Designing a minibinder against S. pombe Tum1

The site on Tum1, a probable 3-mercaptopyruvate sulfurtransferase from Schizosaccharomyces pombe, posed a problem of mixed chemistry. It consisted mostly of loops, with greasy side chains scattered among charged and polar ones, so a binder had to cover the former without leaving the latter short of water or partners. All structures and binding outcomes here were computed predictions, and none was measured.

Target sequence: MFSVGKKISFILPIKGVLQKLKDNAQKTVLLDATWYLPTDTKNGKKEYLESRLPGAQYFDIDEAKDHKNPLPHMLPPADEFASYVGKLGIDRNTNVIIYDRKGFFSSPRVFWTFKVFGHEHVFLFPNAFNAWKTEGLELETGEPRTPKPVVYEGAKLNKDLVASFDDIVKVIESPDAAGVHIVDARAHERFLGNVPESRPGLASGHIPTSINIPFTETTAAGITAPKPEEDLEKVFSSHGLTDKSVPIITSCGSGVTASVLFAALKECGFKDVRVYDESWSGYGKRANEDSSLLATGP

Starting binder, 80 residues: DKYVRIRISGVDPELLRKFAELVIRIAEKYGVKVEIYVDGDTIEITLRGLSEDTAEWLIFYLRWLAYELGIKVEVEFRKE

This is the structural model for those sequences.
């Protein structure tokens, strides 16, 4: 008999992962979501092809995107998401456990993507490789396993998890009446507007009213795992985020590190968290053309 | 002896100083030794006293920070 009202975390320790992998009543798929910055010499797909957790499939955030949108990493159309994950052997009832080699960097973006399209059986496995080896378990090498494709039914974008540019404008036009916190996961100097953006046409600065919590404040030992929940609560409360019922929109450069904040906030019980998928890549262009959209400094 | 070496040149001196300060701060947090050499418009930062796992994490973090600040860095990891 389980306790009534106890919250079950979507962030799984290895014993929880192994329990779901042993459960024959419900299919479980491991996803390798490893992704590196364009300036990094490493390649997540190449590493996956060399070794992976046994049976893991690769989820490529640069492939599973809106190919008609010039902005990076934009959510794919729902039917394209369904087709993509169906080819990985994932249907609506499949348990999906997502890891990345850095532990807690790109996997939250994929987690959020599944949640956005209504997939509720989705979990994060931080520090996966270290936990696997410490448990005495072997990695899989050689050719990856080929999944049997399935049909994914009923993918539909959940607007409650995604913020649009218009949602941002509503907040900055009436900040007190909106009652929404915008939280920026970018590095502090980028938030302040003290460095030029690397892409042409983007303003330097941040969304007015937003607060800066660089995503690394929420991670332990760099980015291998999230901080324990009690330490996450201290991080958020030190930035004035204490009321778990207040809506939050996370943003960053392109939606990857904003998803790290999304996962951390949800783990702490914040009830209404959305990701601004365009992030600075889209907003910064508009702010370059309209200074009323731009703030700089603290 | 393992070390991470970072070389930066041709960047605004104020930005370079801020990057170096951030590197020093994270190194102190993790007990990593820092050596800094300045030669004209070039700075070389060497980080020592780290495991291979710590080095890989630190390289990733420093690449992320450099990417965010719009600075180009050359990063080297040696296992000797």
């Amino acid at each position: 008999m389980f306790s009534v009202g106890k919250k079950i975390s979507f962030i799984l320790p290895i014993k929880g992962v192994l329990q779901k992998l042993k459960d024959n009543a419900q299919k479980t798929v491991l996803l390798d979501a490893t992704w590196y910055l364009p300036t990094d010499t490493k390649n997540g797909k190449k590493e996956y092809l060399e070794s992976r957790l046994p049976g893991a499939q690769y989820f490529d955030i640069d492939e599973a995107k809106d190919h008609k949108n010039p902005l990076p990493h934009m959510l794919p159309p729902a039917d394209e998401f369904a087709s993509y994950v169906g080819k990985l052997g994932i249907d609506r009832n499949t348990n999906v456990i997502i890891y990345d080699r850095k532990g807690f960097f790109s996997s939250p973006r994929v987690f959020w993507t599944f949640k956005v399209f209504g997939h509720e059986h989705v979990f994060l496995f931080p520090n996966a490789f270290n936990a696997w080896k410490t448990e005495g378990l072997e990695l899989e090498t050689g050719e990856p396993r080929t999944p049997k494709p399935v049909v994914y039914e009923g993918a539909k974008l959940n607007k409650d998890l995604v913020a649009s540019f218009d949602d941002i404008v509503k907040v900055i036009e009436s900040p007190d009446a909106a009652g929404v916190h915008i939280v920026d996961a970018r590095a502090h100097e980028r938030f302040l507007g003290n460095v030029p953006e690397s892409r042409p046409g983007l303003a330097s600065g941040h969304i007015p009213t937003s607060i800066n919590i660089p995503f690394t404040e929420t991670t332990a030992a760099g980015i291998t795992a999230p901080k324990p929940e009690e330490d996450l609560e201290k991080v958020f409360s030190s930035h004035g985020l204490t009321d778990k019922s207040v809506p939050i929109i996370t943003s960053c450069g392109s939606g990857v590190t904003a998803s790290v904040l999304f996962a951390a906030l949800k783990e702490c019980g914040f009830k209404d968290v959305r990701v601004y998928d365009e992030s600075w890549s889209g907003y910064g262009k508009r702010a370059n053309e309209d200074s009323s959209l731009l703030a700089t400094g603290p | 002896d393992k070390y991470v070496r970072i070389r930066i040149s041709g960047v605004d001196p104020e930005l370079l100083r801020k990057f170096a300060e951030l590197v020093i701060r994270i190194a102190e947090k993790y007990g990593v030794k820092v050596e800094i050499y300045v030669d004209g418009d070039t700075i070389e930062i060497t980080l020592r006293g780290l495991s291979e796992d710590t080095a890989e994490w630190l390289i990733f973090y420093l690449r992320w920070l450099a990417y965010e600040l719009g600075i180009k860095v050359e990063v080297e990891f040696r296992k000797e």

At the start, the binder's second helix laid W57, F60, Y61, W64 and Y67 against the target, while its E68 formed a salt bridge with target R190. From the first helix, K18 paired with target E189. Each candidate was made by swapping binder residues in the baseline, meaning the best design so far.

The first candidate carried V23I, at a first-helix position with no lasting target contact. Predicted binding was essentially unchanged, and the swap was dropped. Isoleucine did not reach the target either, so its extra carbon probably had little to offer.

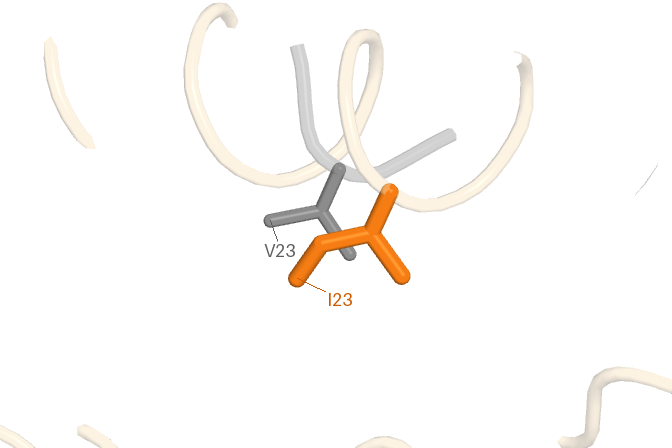
V23I, with no target residue near enough to draw; close-ups show old side chains in gray, new ones in orange and target residues in blue. Only one of the repeated predictions is pictured each time, with dashes for its possible hydrogen bonds; the discussion ignores those that don't recur across predictions.

Next came T42K, on a strand off the interface, with Y67W, where tyrosine rested against target L37, P38 and T39. Predicted affinity held level, and neither swap was kept. Tryptophan retained those neighbors and added target R199, and binder R63 paired with target D40. Tyrosine apparently covered this patch adequately already.

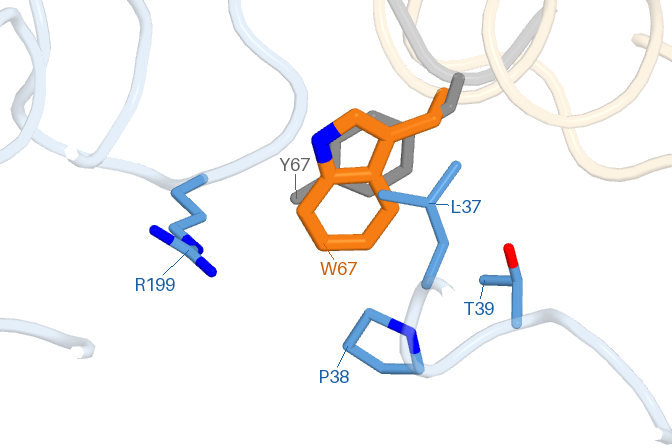
Y67W beside target L37, P38, T39 and R199.

K29E in the first helix and V75I in the fourth strand both replaced residues that did not engage the target. The pair was predicted to stabilize the complex and became the baseline. Neither new residue made contact, but binder E56 gained a salt bridge to target K102 and binder W64 reached target F105, while some other packing lapsed. An indirect effect through charge or internal packing was plausible, though neither swap could be credited alone.

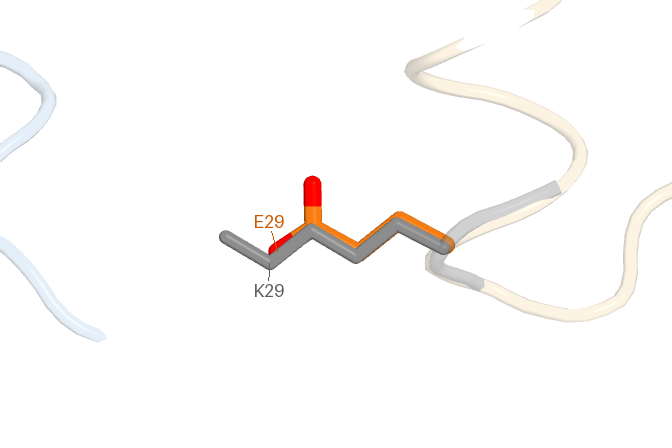
K29E, with no target residue in drawing range.

The following candidate combined L22E, at a noncontacting first-helix position, with W57F, where tryptophan lay across target A221, G222 and T224. Predicted binding was far weaker, so the baseline stood. Phenylalanine touched target T216 and G222, and the salt bridges from binder K18 and E56 disappeared. The smaller ring may have let the binder settle differently, although its effect was not separated from that of the new glutamate.

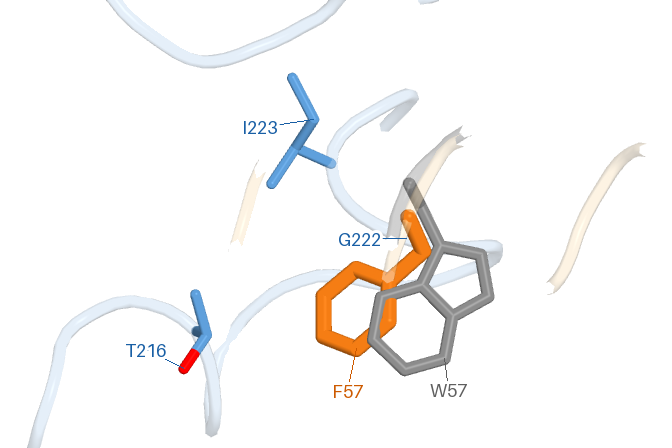
W57F near target T216, G222 and I223, with the old binder superimposed on the new pose.

K33E changed a strand residue clear of the target, and L69M changed a second-helix leucine that leaned on target E189. Together they were expected to hurt slightly and were set aside. Methionine kept the same partner, while binder W64 lost its packing against target T216 and binder E68 lost target R186. Those small shifts might have accounted for the cost.

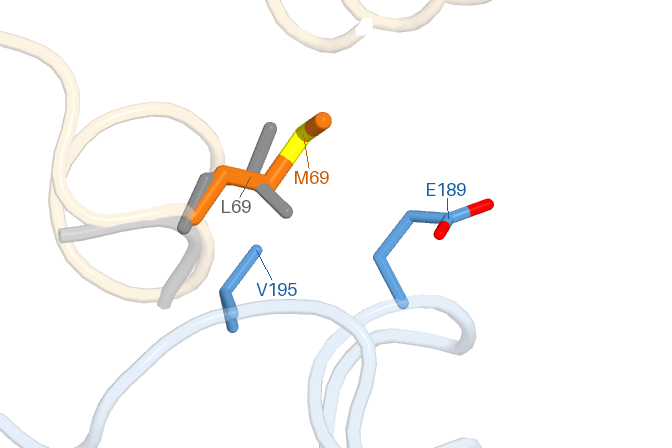
L69M, made alongside K33E, with target E189 and V195.

L69M was then tried with V32I and D39E, at loop and strand positions; of the old residues, only the leucine touched the target, at E189. Predicted affinity increased, and all three swaps entered the baseline. Methionine now only grazed target E189 and V195, while binder L15 gained packing against that glutamate. Since L69M had also appeared in a slightly poorer candidate, the difference probably depended on its companions.

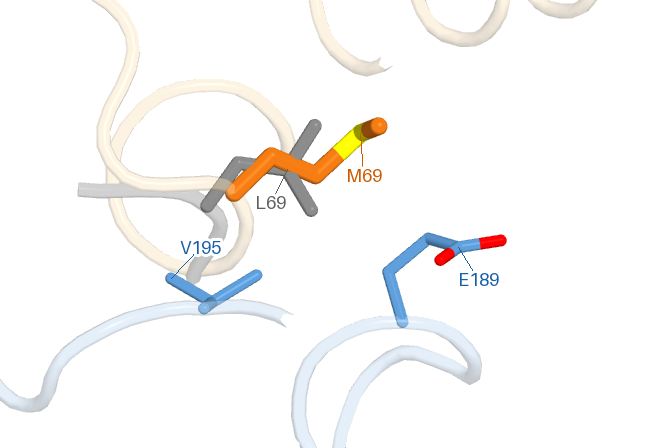
L69M, made alongside V32I and D39E, with target E189 and V195.

K2V and D41G removed charges from loop positions that had no target partner. The predicted stability of the complex hardly moved, and both were discarded. The new residues also stayed off the target. Binder M69 settled against target E189 and binder E56 lost its bridge to target K102, with no evident net effect.

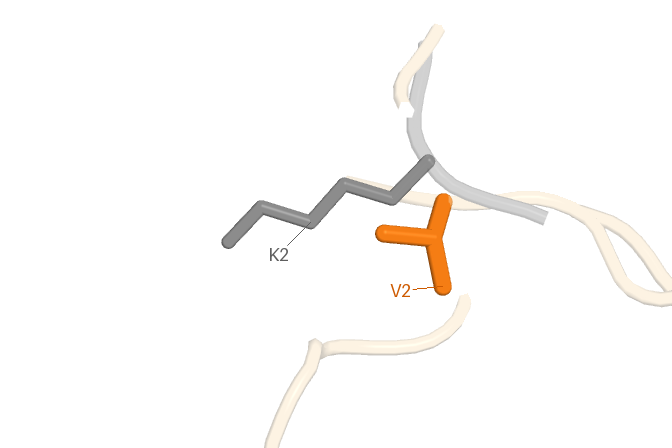
K2V, with no target residue close enough to show.

Another candidate altered the second helix with D53Y and W64I. The aspartate had only brushed target N130, whereas the tryptophan sat among target L37, F105, A187, F215 and T216. This combination was predicted to destabilize the complex greatly and was rejected. Tyrosine hydrogen-bonded to target N127 and packed against N130, but isoleucine kept only target L37, F105 and F215. Suspicion fell on W64I, although the lost contacts did not establish that size alone was responsible.

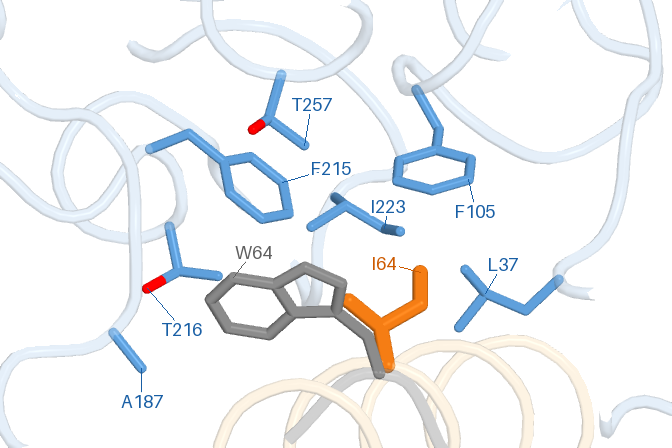
W64I among target L37, F105, A187, F215, T216, I223 and T257.

D12N in a loop and E44T in a strand neutralized acids that made no steady target contact. They were expected neither to help nor to hurt, and the baseline stayed. Asparagine just reached target N194, and binder D53 paired with target K133 as binder E56 let go of target K102, perhaps an even trade.

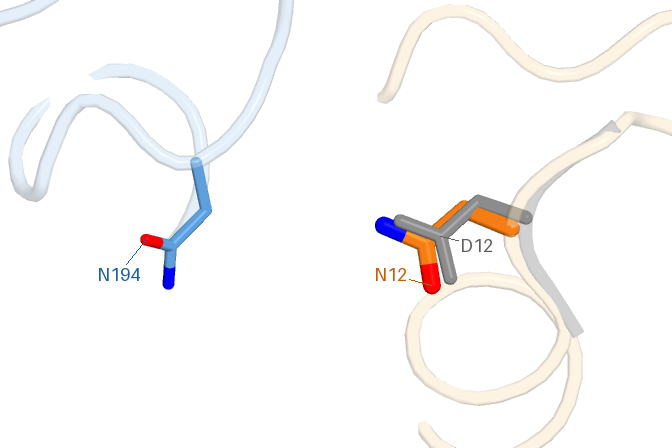
D12N next to target N194.

D53Y returned with D41G, replacing the aspartate that skimmed target N130 and the loop aspartate that had no target partner. Predicted binding was about the same, so neither was adopted. Tyrosine again hydrogen-bonded to target N127 and lay against N130. Its apparent harmlessness here pointed further toward W64I as the source of the earlier large loss.

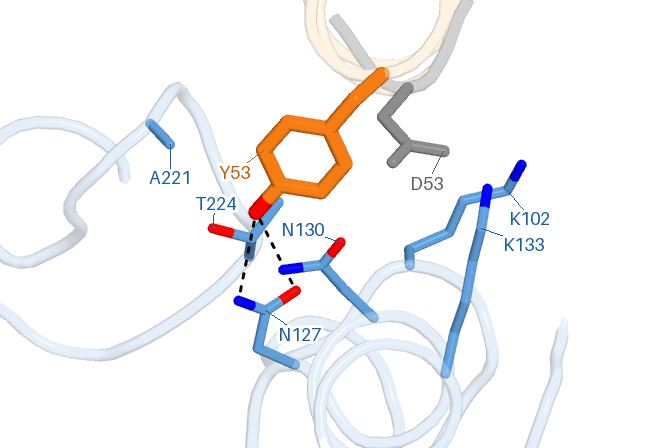
D53Y with target K102, N127, N130, K133, A221 and T224.

D41G was also made alone, at that same loop position outside the interface. Predicted affinity was little changed, and the aspartate stayed. Glycine made no target contact. This suggested that it had not been masking a benefit from tyrosine in the previous candidate.

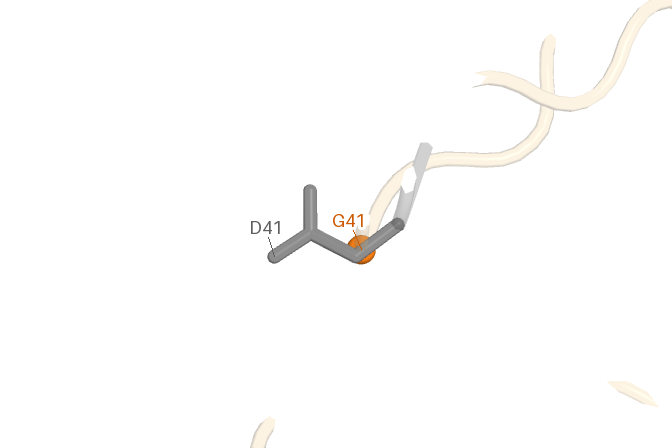
D41G, with no target residue near enough to appear.

A broader candidate combined V11M, L22E, G40N and D53Y. The old loop residues V11 and G40 and the helical L22 had no steady target partners, and D53 lightly touched target N130. Predicted binding was stronger, and all four were carried forward. Only tyrosine engaged the target, again through N127 and N130. Because the same interactions had brought no gain before, the contacts did not explain this improvement. The tolerance of L22E here did make W57F the likelier cause of their earlier joint loss.

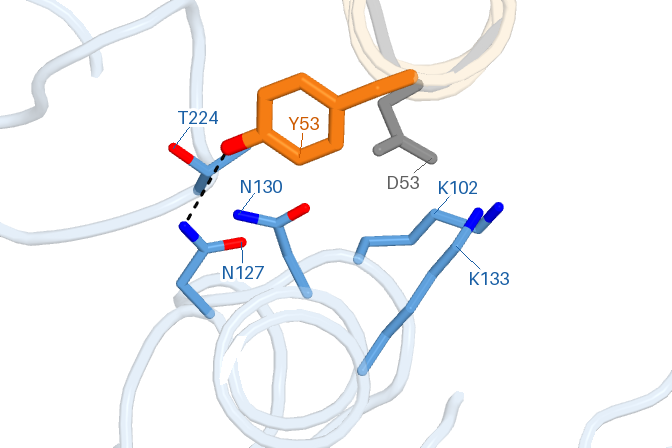
D53Y surrounded by target K102, N127, N130, K133 and T224.

Y53H then replaced the tyrosine held against target N127 and N130, while L65I replaced a second-helix leucine in faint contact with target A187. Predicted affinity decreased, and the baseline was retained. Histidine still lay against target N130 but lacked the hydrogen bond, and isoleucine made no lasting contact. Either the shorter reach of histidine or the poorer fit of a beta-branched residue in a helix could have contributed.

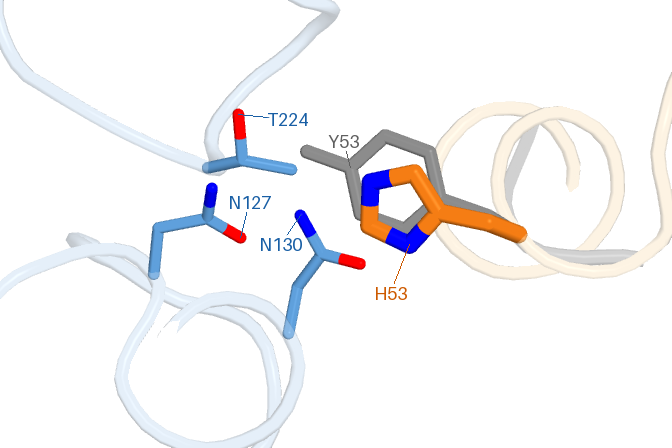
Y53H near target N127, N130 and T224.

W64V, on its own, replaced the tryptophan nestled among target L37, F105, A187, F215 and T216. Predicted binding stayed roughly level, and the swap was not kept. Valine touched target L37, F105, F215 and I223. Binder E68 lost its salt bridge to target R190, but binder Y67 and E68 gained backbone hydrogen bonds with that arginine. This rearrangement may have compensated for the missing ring. A large side chain was evidently not essential, and why the isoleucine candidate fared so much worse remained unclear.

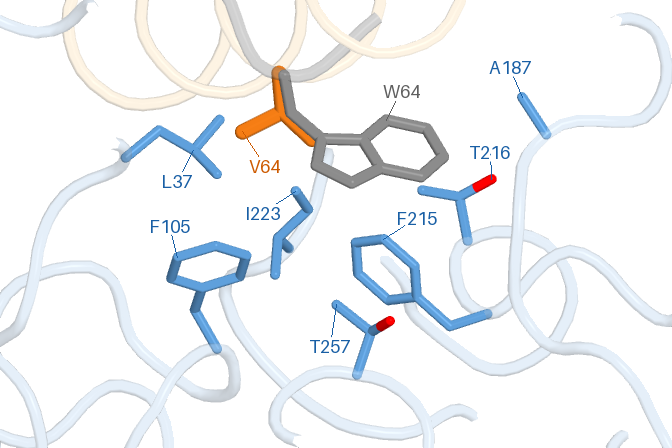
W64V among target L37, F105, A187, F215, T216, I223 and T257.

The best design overall carried V11M, L22E, K29E, V32I, D39E, G40N, D53Y, L69M and V75I. Its predicted binding was far stronger than that of the starting binder, and its interface was modelled with confidence.

Final sequence: DKYVRIRISGMDPELLRKFAEEVIRIAEEYGIKVEIYVENDTIEITLRGLSEYTAEWLIFYLRWLAYEMGIKVEIEFRKE

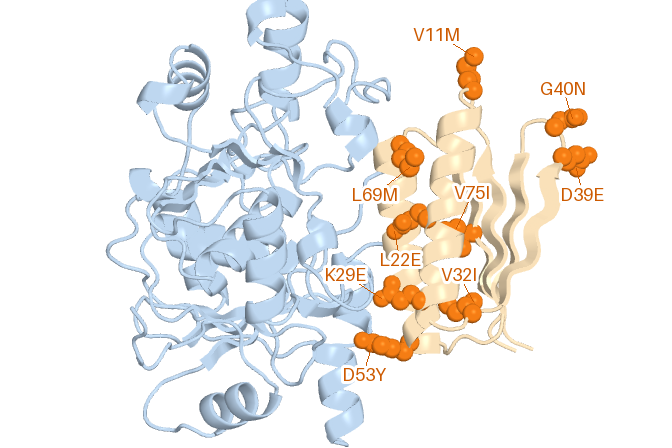
The whole final complex, with the target in pale blue, the binder in pale orange and side chains that differ from the start as orange spheres.

The predictions favored a helix with an aromatic face spread across the target's loops. Binder W57 covered target A221, G222 and T224, and binder F60 met target Y36, K102, F105 and I223. Binder Y61 rested on target T216, and binder Y67, where tryptophan also served, on target L37 and T39. Binder position 64 presented a nonpolar side chain to target L37, F105 and F215, with tryptophan and valine about equal. At binder position 53, tyrosine offered both a ring for target N130 and a hydrogen bond for target N127, though it showed no independent benefit.

Around that face, binder L15 packed against target E189 and V195, and binder K18, E56 and E68 paired with target E189, K42 and R190, respectively. These positions, like 60 and 61, were never varied, so their complementary chemistry was only a sensible default. The predictions argued against W57F, W64I and the Y53H and L65I pair, with the caveat that none of these swaps was tested alone. Every gain came from a combination that included swaps off the interface, so the favored approach was to preserve the contact face while varying the scaffold behind it.